# Designing a minibinder for the phosphodiesterase YfcE

The target was phosphodiesterase YfcE from Planctomycetota, possibly a single domain of it: MRYAILGDIHSNLAALEAVLDVVDAEGIEAIVQVGDVVGYGAAPAEVIEVLRARQALVVKGNHDAACVGELDSRLFNADARAGVRYTTKQLGRTDLRWLADLPMTAHQEHFSLSHGTLDRPERFDYIQNTADADPSLDVMDRPVCFVGHTHVPVTIMRLLDAPNRTSYTIERTVDLSESTVALVNVGSVGQPRDEDPRAAYAIYDTETTRVEMRRVEYDIEREAARIIGAGLPKILADRLFLGF

The starting minibinder was: QYDKYDFLIKMYKIFKSWRDSLESGSFFHINEDQIFFFLDLSEINPELEEELDELLDFFLKHGIKSKNRKKLIKLFDRLIKILEELIEELEEQ

In silico complex, binder last:
């Protein structure tokens, strides 16, 4: 079965639509999302409605939690806090309840989902190097866990021929049959931070055990105009062009 | 609410980790939103704020994958030194 693994959509409807156009053209029906559906961007209600209509399996990110009062947004920078305030004003009760009901983690037969880490998901810690991944890798009971949060695609893994070492790759195609466990950051649909402004997502095939890291172009100018028109901080629009 | 001492300790550890990872060539990711967060809280120290602004300007101009790793390490070293002085000052109170 093939899954489209999305993350960190951050209310970017233009990017989400571009990803789903490709996903639909390939006939991929199973959609999962690793958190931060909202925050930063200008179209929070619209992206929620798209995920609900698709019956996507979604876990909670730190921006999702902040928008429903479960995380203190004073811990965010000023631009991120502006995004949270804007989002809470835009969302109706049904959308806020949907965000509040999101689980912190999800477990399927072949994979787990979390936003930041699997070992302490409520902390929303960043995995910024291989050592940061070790506590999550230690507690895995599935061959792969998909995460986001950093907005940077990377695969962190323990290989079969070196199971006591944690290594990484940025290759576009990863064969999980070569690892004992893997933690895959799928990057960001809505706010890439690896200097590639194209929307990032992954395809996971449970039969071949392969993960393919994807990029798709989208109308960044349209989304940037939406952000500026919403009165959000200009930097939130400008950074989309740079992939920061 | 962050305690000032705890905030400085956290910032110090993060920049130290980034600096050491850069020097060793290990995988790591520098999160720009952590820099923005530190800028928001650094308003209490103008020298710290100035160095964080310079670091952010470096990333915006050169990118996080810049070949100028030596300049980035020097920026981190200056930030780490300021943080060490501020932490030491608080420990003496």
């Amino acid at each position: 079965m093939r899954y489209a693994i999305l993350g960190d959509i951050h209310s970017n409807l233009a990017a989400l639509e571009a990803v789903l156009d490709v996903v639909d053209a390939e006939g991929i029906e199973a959609i999962v999302q690793v958190g931060d559906v909202v925050g930063y961007g200008a179209a929070p209600a619209e992206v929620i409605e798209v995920l609900r209509a698709r019956q996507a399996l979604v876990v909670k990110g730190n921006h999702d939690a902040a928008c429903v009062g479960e995380l203190d947004s004073r811990l965010f920078n000023a631009d991120a806090r502006a995004g949270v305030r804007y989002t809470t004003k835009q969302l109706g009760r049904t959308d806020l309840r949907w965000l509040a009901d999101l689980p912190m983690t999800a477990h399927q037969e072949h994979f787990s989902l979390s936003h930041g880490t699997l070992d302490r998901p409520e902390r929303f810690d960043y995995i910024q190097n291989t050592a940061d991944a070790d506590p999550s890798l230690d507690v895995m009971d599935r061959p792969v866990c998909f995460v986001g949060h950093t907005h940077v695609p990377v695969t962190i893994m323990r290989l079969l021929d070196a199971p006591n070492r944690t290594s990484y790759t940025i290759e576009r195609t990863v064969d999980l049959s070569e690892s004992t466990v893997a933690l895959v950051n799928v990057g960001s649909v809505g706010q890439p931070r690896d200097e590639d402004p194209r929307a990032a997502y992954a395809i996971y095939d449970t039969e071949t055990t392969r993960v393919e890291m994807r990029r798709v172009e989208y109308d960044i100018e349209r989304e940037a105009a939406r952000i500026i028109g919403a009165g959000l901080p200009k930097i939130l629009a400008d950074r989309l062009f740079l992939g920061f | 609410q962050y305690d000032k001492y705890d905030f400085l300790i956290k910032m110090y550890k993060i920049f130290k980790s980034w600096r050491d990872s850069l020097e060793s060539g290990s995988f790591f990711h520098i999160n720009e939103d952590q820099i923005f967060f530190f800028l928001d809280l650094s308003e209490i120290n103008p020298e710290l704020e100035e160095e964080l602004d310079e670091l952010l300007d470096f990333f915006l101009k050169h990118g996080i994958k810049s070949k100028n790793r030596k300049k980035l390490i020097k920026l981190f070293d200056r930030l780490i030194k300021i943080l060490e002085e501020l932490i030491e000052e608080l420990e003496e109170q």

Every structure and every verdict on binding here came from computation rather than experiment.

## The binder's first loop and second helix

The first candidate combined Phe27→Tyr and Glu32→Leu, and predicted binding improved. In the binder's loop, Tyr27 kept the old ring's contacts with target Gln128, Asn129, Val154 and Tyr168. In the second helix, Leu32 settled against target Phe244, a plausible hydrophobic match that glutamate had only grazed. Either edit could have been responsible, and both entered the parent sequence.

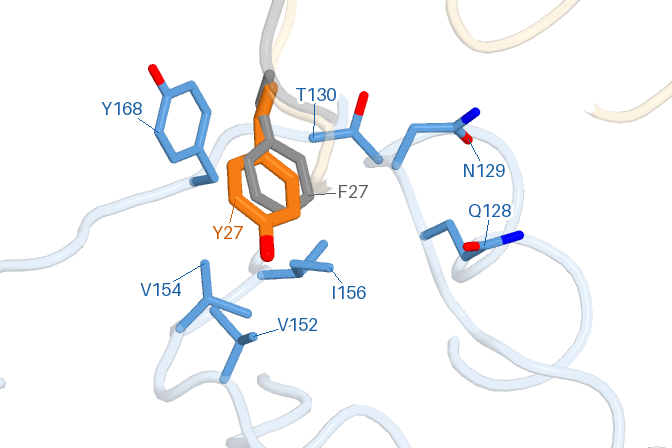
Phe27→Tyr near target Gln128, Val154 and Tyr168, with the old side chain gray, the new one orange and target residues blue. Throughout, dashed lines are the polar contacts of just the one model drawn; the description keeps to bonds found in a majority of the models.

With Asp33→Ser, predicted affinity fell. Binder Asp33 had formed salt bridges with target Arg193 and Arg239 and hydrogen bonds with Tyr40 and Asn77. Short, neutral serine cannot supply that charge, which probably explains why the model could not place the binder reliably. Asp33 stayed.

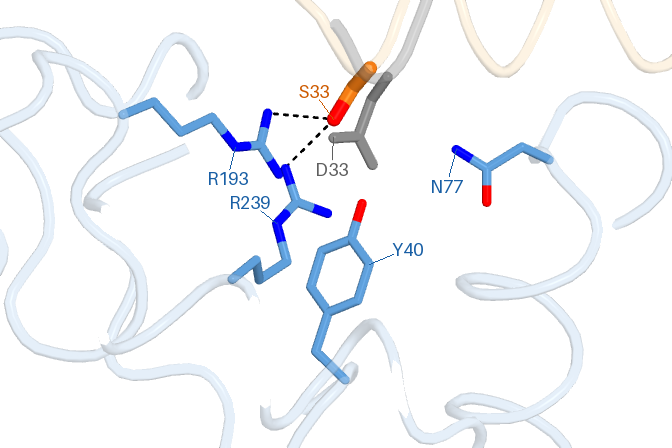
Asp33→Ser beside target Tyr40, Asn77, Arg193 and Arg239.

## The flanking helices

Leu60→His left predicted binding essentially unchanged and was not kept. Leucine in the binder's third helix had rested against target Phe244, while histidine found no lasting partner, suggesting that this contact mattered little.

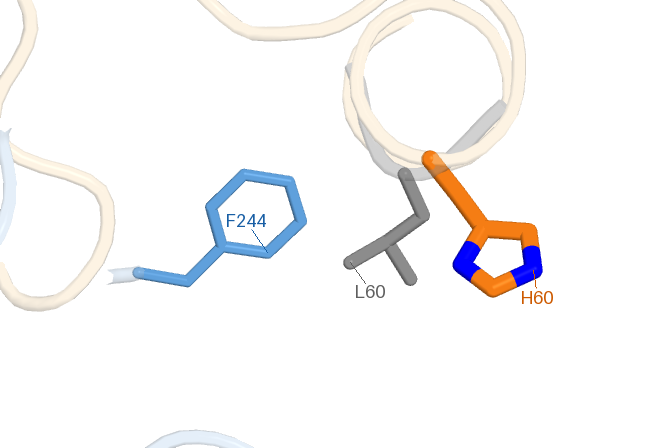
Leu60→His near target Phe244.

Trp18→Asn, in the first helix, scored about level with the parent sequence. Tryptophan had skimmed target Gln128; asparagine hydrogen-bonded to Asn129 instead, while binder Leu60 lost touch with target Phe244. Trp18 remained.

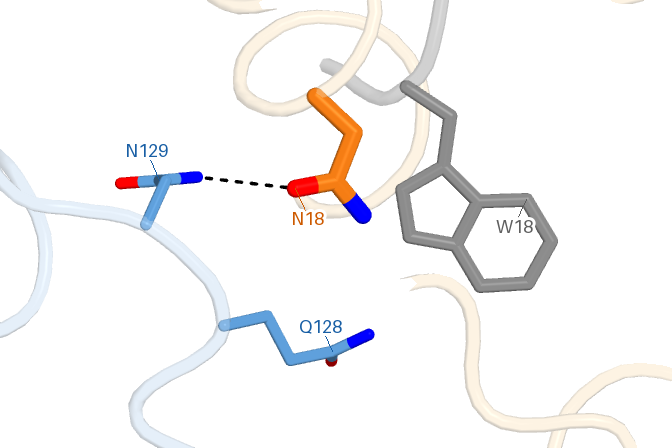
Trp18→Asn beside target Gln128 and Asn129.

## Along the second helix

After Phe36→Pro and Phe37→Ala, the modelled interface deteriorated. Binder Phe37 had covered target Leu75, Phe76 and Asn77, but alanine reached only Asn77. Pro36 gave up its predecessor's Asn77 contact, and proline can also distort a helix. Either could have hurt, and neither was retained.

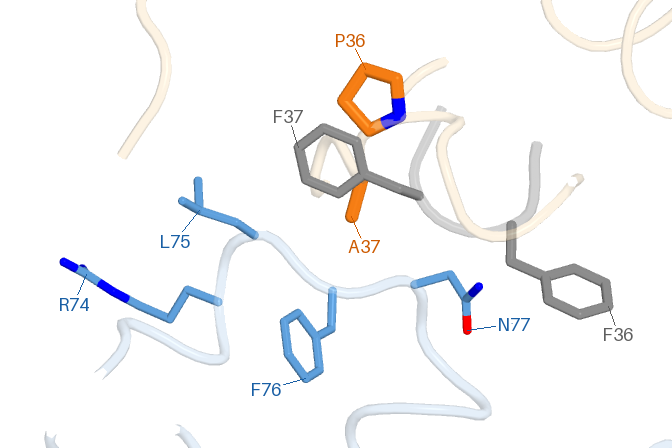
Phe36→Pro and Phe37→Ala near target Leu75, Phe76 and Asn77, with the old binder laid onto the new pose.

A candidate carrying Gln34→Ile, Phe37→Met and Asp40→Asn was inferior by the score. Ile34 traded a hydrogen bond to target Gln128 for contact with Tyr126, Met37 touched only target Leu75, and Asn40 lost the bond to target Ala78's backbone. These losses may have added up, and the parent sequence stood.

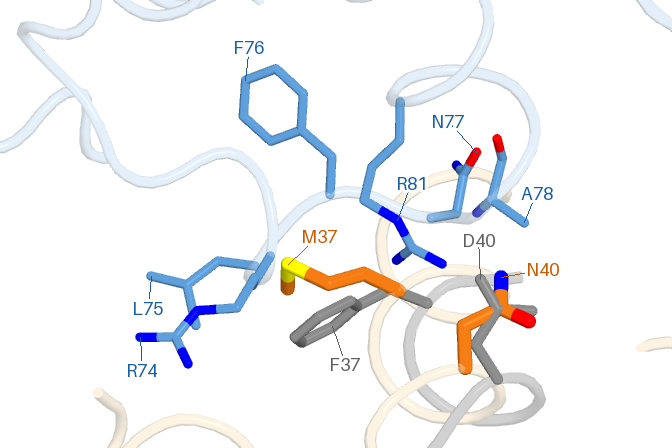
Phe37→Met and Asp40→Asn near target Leu75, Phe76, Asn77, Ala78 and Arg81.

Ser21→Phe, Asp33→Asn, Asp40→Met and Leu60→Asn together made a candidate far less likely to bind, by the model. It had no dependable docked position and was dropped. Removing the binder's negative charge opposite target Arg193 and Arg239 was one likely cause, though the other edits could have contributed.

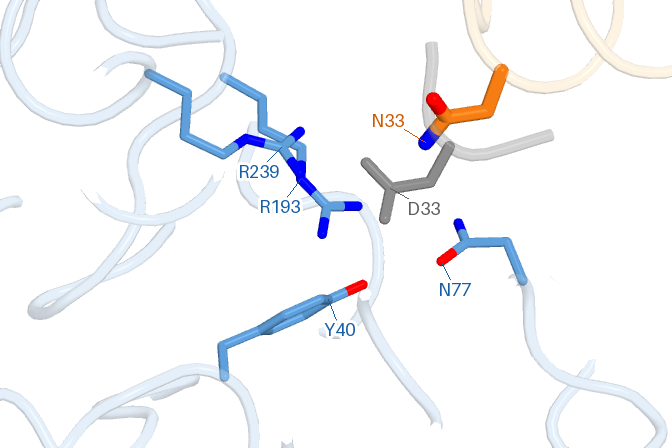
Asp33→Asn among target Tyr40, Asn77, Arg193 and Arg239.

## Aromatic side chains around the interface

Trp18→Tyr made no real difference to predicted affinity. The tyrosine lay against target Gln128 and hydrogen-bonded to it, but as with asparagine here, a new bond brought no evident gain, perhaps because it merely replaced bonds to water. The edit was set aside.

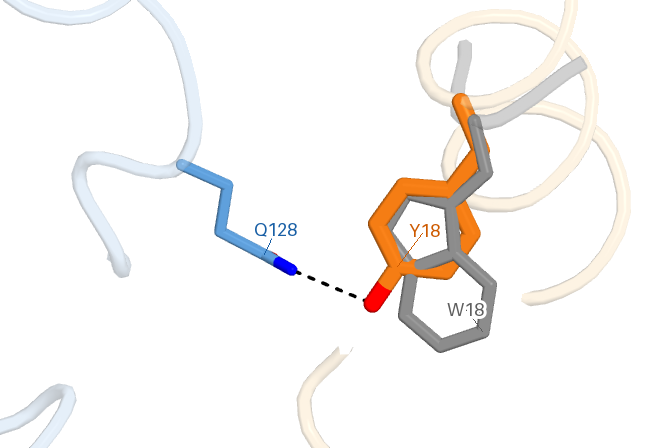
Trp18→Tyr next to target Gln128.

With Phe28→His and Phe37→Leu, predicted binding held roughly steady. Binder position 28 stayed at the fringe of target Gln128. Leu37 lost target Phe76 but kept Leu75 and Asn77, so a sizeable aliphatic side chain seemed an adequate substitute for the ring. Neither edit went forward.

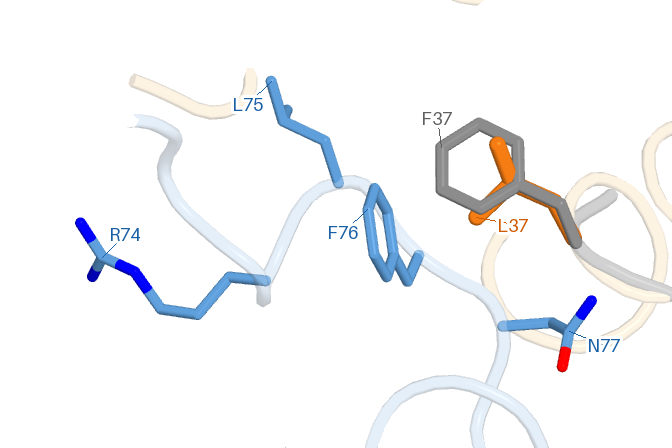
Phe37→Leu against target Arg74, Leu75, Phe76 and Asn77.

## Where the loop meets the helix

Asn31→Gln with Asp33→Arg sharply reduced predicted binding. Binder Asn31 had hydrogen-bonded to target Arg193, and Asp33 had paired with both Arg193 and Arg239. A positive charge there would be expected to repel both arginines. No convincing complex emerged, and the pair was discarded.

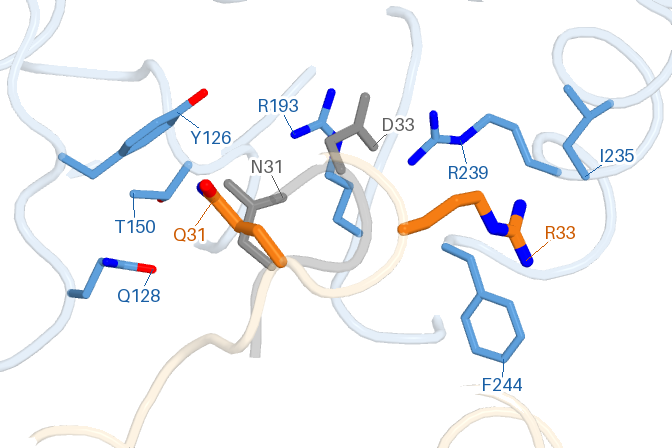
Asn31→Gln and Asp33→Arg near target Arg193 and Arg239, with the candidate laid onto the earlier pose.

The next candidate brought Tyr27→Phe, Phe28→Asn, His29→Asn and Asp33→Pro, and predicted affinity fell steeply. Binder His29 had shared a backbone hydrogen bond with target Gln128 and nestled against Thr150 and Val152, while proline removed both the charge and the backbone NH at position 33. With the docking uncertain, no single cause could be identified. The parent sequence was kept.

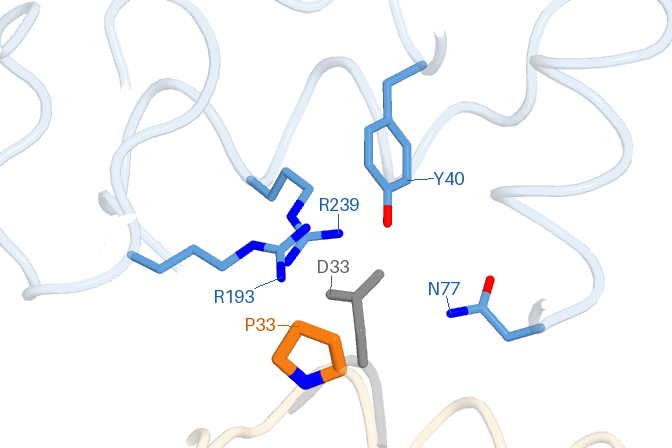
Asp33→Pro near target Tyr40, Asn77, Arg193 and Arg239, with the candidate laid onto the earlier pose.

## Both ends of the binding face

With Asp20→Arg, Tyr27→Trp and Asp40→Glu, the modelled interface improved. The larger Trp27 kept tyrosine's contacts, extended to target Ile156 and Thr130, and made a backbone hydrogen bond with Thr130. The longer Glu40 kept its bond to target Ala78 and reached Arg81 for a salt bridge. Arg20 had no steady partner. The credit could not be divided, and all three joined the parent sequence.

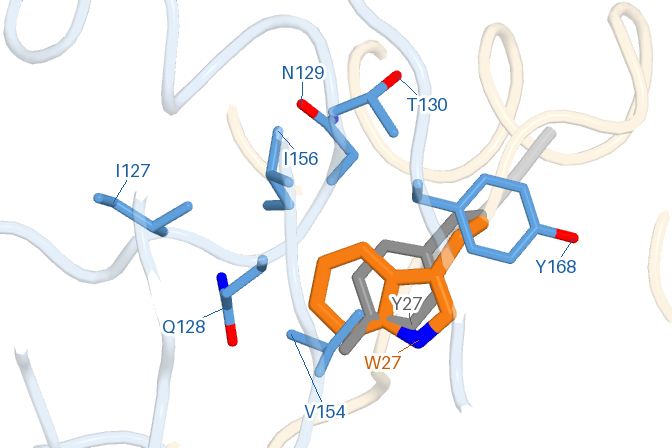
Tyr27→Trp among target Gln128, Asn129, Thr130, Val154, Ile156 and Tyr168.

Leu32→Asp and Leu41→Glu gave a candidate far inferior by the score. Asp32 gained a salt bridge to target Arg239, and Glu41 made no lasting contact, but binder Phe37 slipped off target Phe76 and Asn77. Replacing two leucines with acids may have unsettled the helix. Both leucines stayed.

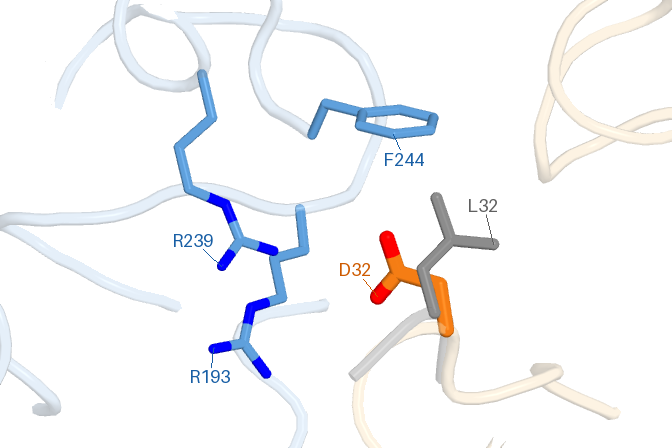
Leu32→Asp near target Arg193, Arg239 and Phe244.

## The loop and its surroundings

Phe28→Val alone raised predicted affinity. Valine touched target Asn129 just as phenylalanine had, and the differences lay nearby: binder His29 gained contact with target Gln128 and Thr150, and Trp18 with Gln128, although Trp27 lost some with Thr130. The compact, branched side chain may have let the loop seat better. This became the parent sequence.

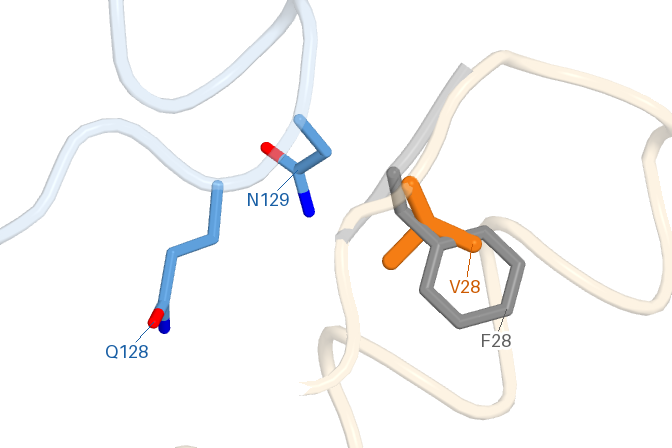
Phe28→Val beside target Gln128 and Asn129.

Asp33→Asn and Gly63→Thr left the design less likely to bind, by the model. Asn33 hydrogen-bonded to target Tyr40 and Arg239 but could form neither salt bridge, again pointing to the value of the charge. Thr63, like glycine, only brushed target Glu195, though its binder neighbors Ile64 and Lys65 lost contacts. Neither edit was adopted.

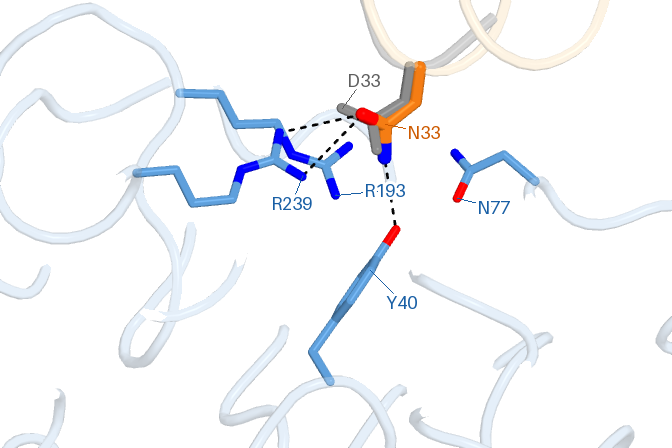
Asp33→Asn facing target Tyr40, Asn77, Arg193 and Arg239.

## The loops facing Arg193, Glu195 and Thr130 of the target

Under Asn31→Arg and Ile64→Tyr, the modelled interface deteriorated markedly. Arg31 bonded to target Tyr126 but brought a positive charge close to Arg193, a probable source of repulsion. Tyr64 still touched target Glu195 and Phe244 but lost the backbone hydrogen bond to Glu195. Both were rejected.

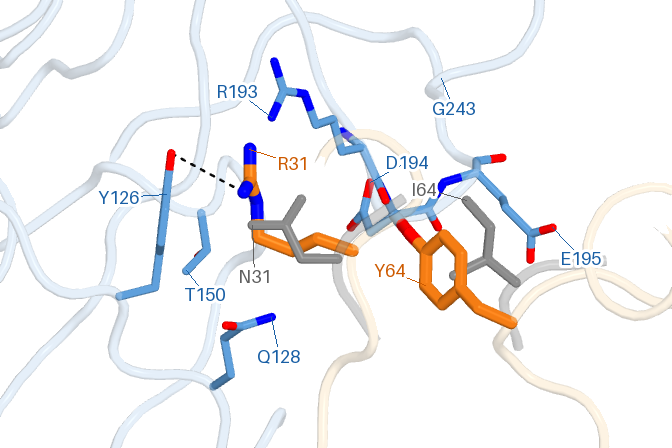
Asn31→Arg and Ile64→Tyr near target Tyr126, Gln128, Arg193 and Glu195.

Phe7→Ile, Lys13→Arg, Ser26→Asp and Ile64→Arg together were superior by the score. Asp26 hydrogen-bonded to target Thr130, where serine had had no steady partner. Arg64 let go of target Phe244 but kept the backbone bond to Glu195, whose charge may suit it, although no salt bridge appeared. Ile7 and Arg13 stayed clear of the target. All four were carried forward, their separate effects unknown.

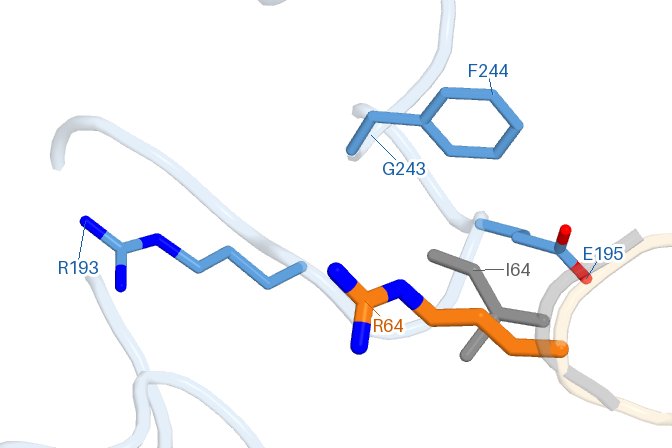
Ile64→Arg near target Arg193, Glu195, Gly243 and Phe244.

Ile14→Ala, Gln34→Ile and Phe37→Ala reduced predicted binding. Ala14 lay outside the interface, Ile34 lost the hydrogen bond to target Gln128, and Ala37 abandoned target Leu75 and Phe76. The latter losses echoed earlier candidates, though none was tested alone. The parent sequence was unchanged.

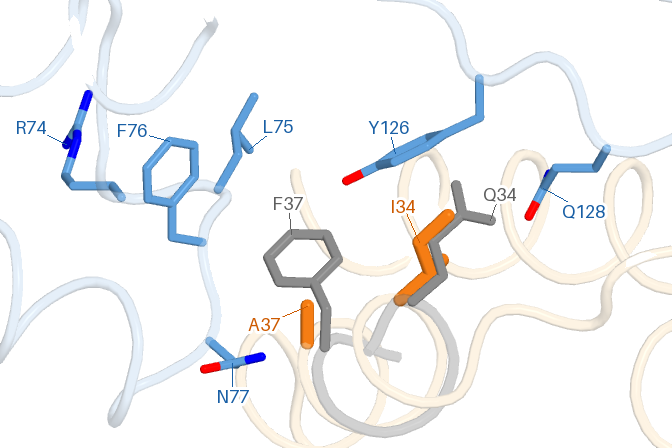
Gln34→Ile and Phe37→Ala near target Leu75, Phe76, Tyr126 and Gln128.

## What the target wants from a binder

The best design was the one that introduced Asp26 and Arg64. It had a confidently modelled interface and far better predicted binding than the start: QYDKYDILIKMYRIFKSWRRSLESGDWVHINLDQIFFFLELSEINPELEEELDELLDFFLKHGRKSKNRKKLIKLFDRLIKILEELIEELEEQ

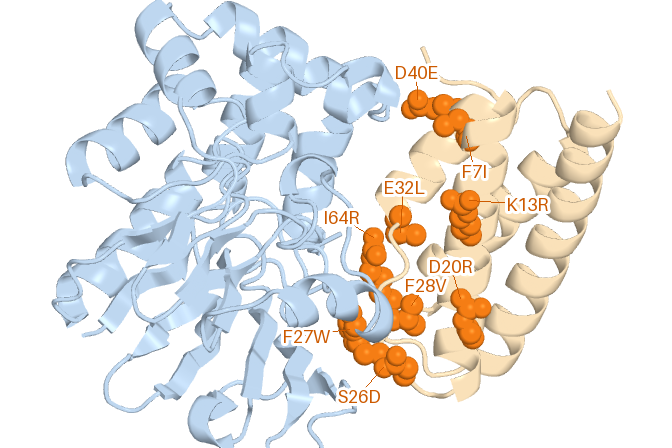
The final complex, with the target pale blue, the binder pale orange and side chains that differ from the start as orange spheres.

The predictions most clearly favored aspartate at binder position 33, between target Arg193 and Arg239; every candidate that replaced it fared worse. In the loop, they favored a large aromatic at 27 against target Val154, Ile156 and Tyr168, and a compact valine at 28. That design also kept His29 paired with target Gln128's backbone, and Asn31 and Gln34 hydrogen-bonded to the same residue.

Along the second helix, the model preferred a bulky hydrophobic side chain at 37 over target Leu75 and Phe76. Glutamate at 40 facing target Arg81, aspartate at 26 beside Thr130 and arginine at 64 beside Glu195 all appeared in improved candidates, though only alongside other edits. Binder positions 18 and 60 tolerated the single edits tried.

The predictions argued against a positive charge near target Arg193, alanine at binder position 37, proline in the second helix, and acids in place of both Leu32 and Leu41, even when that created a salt bridge.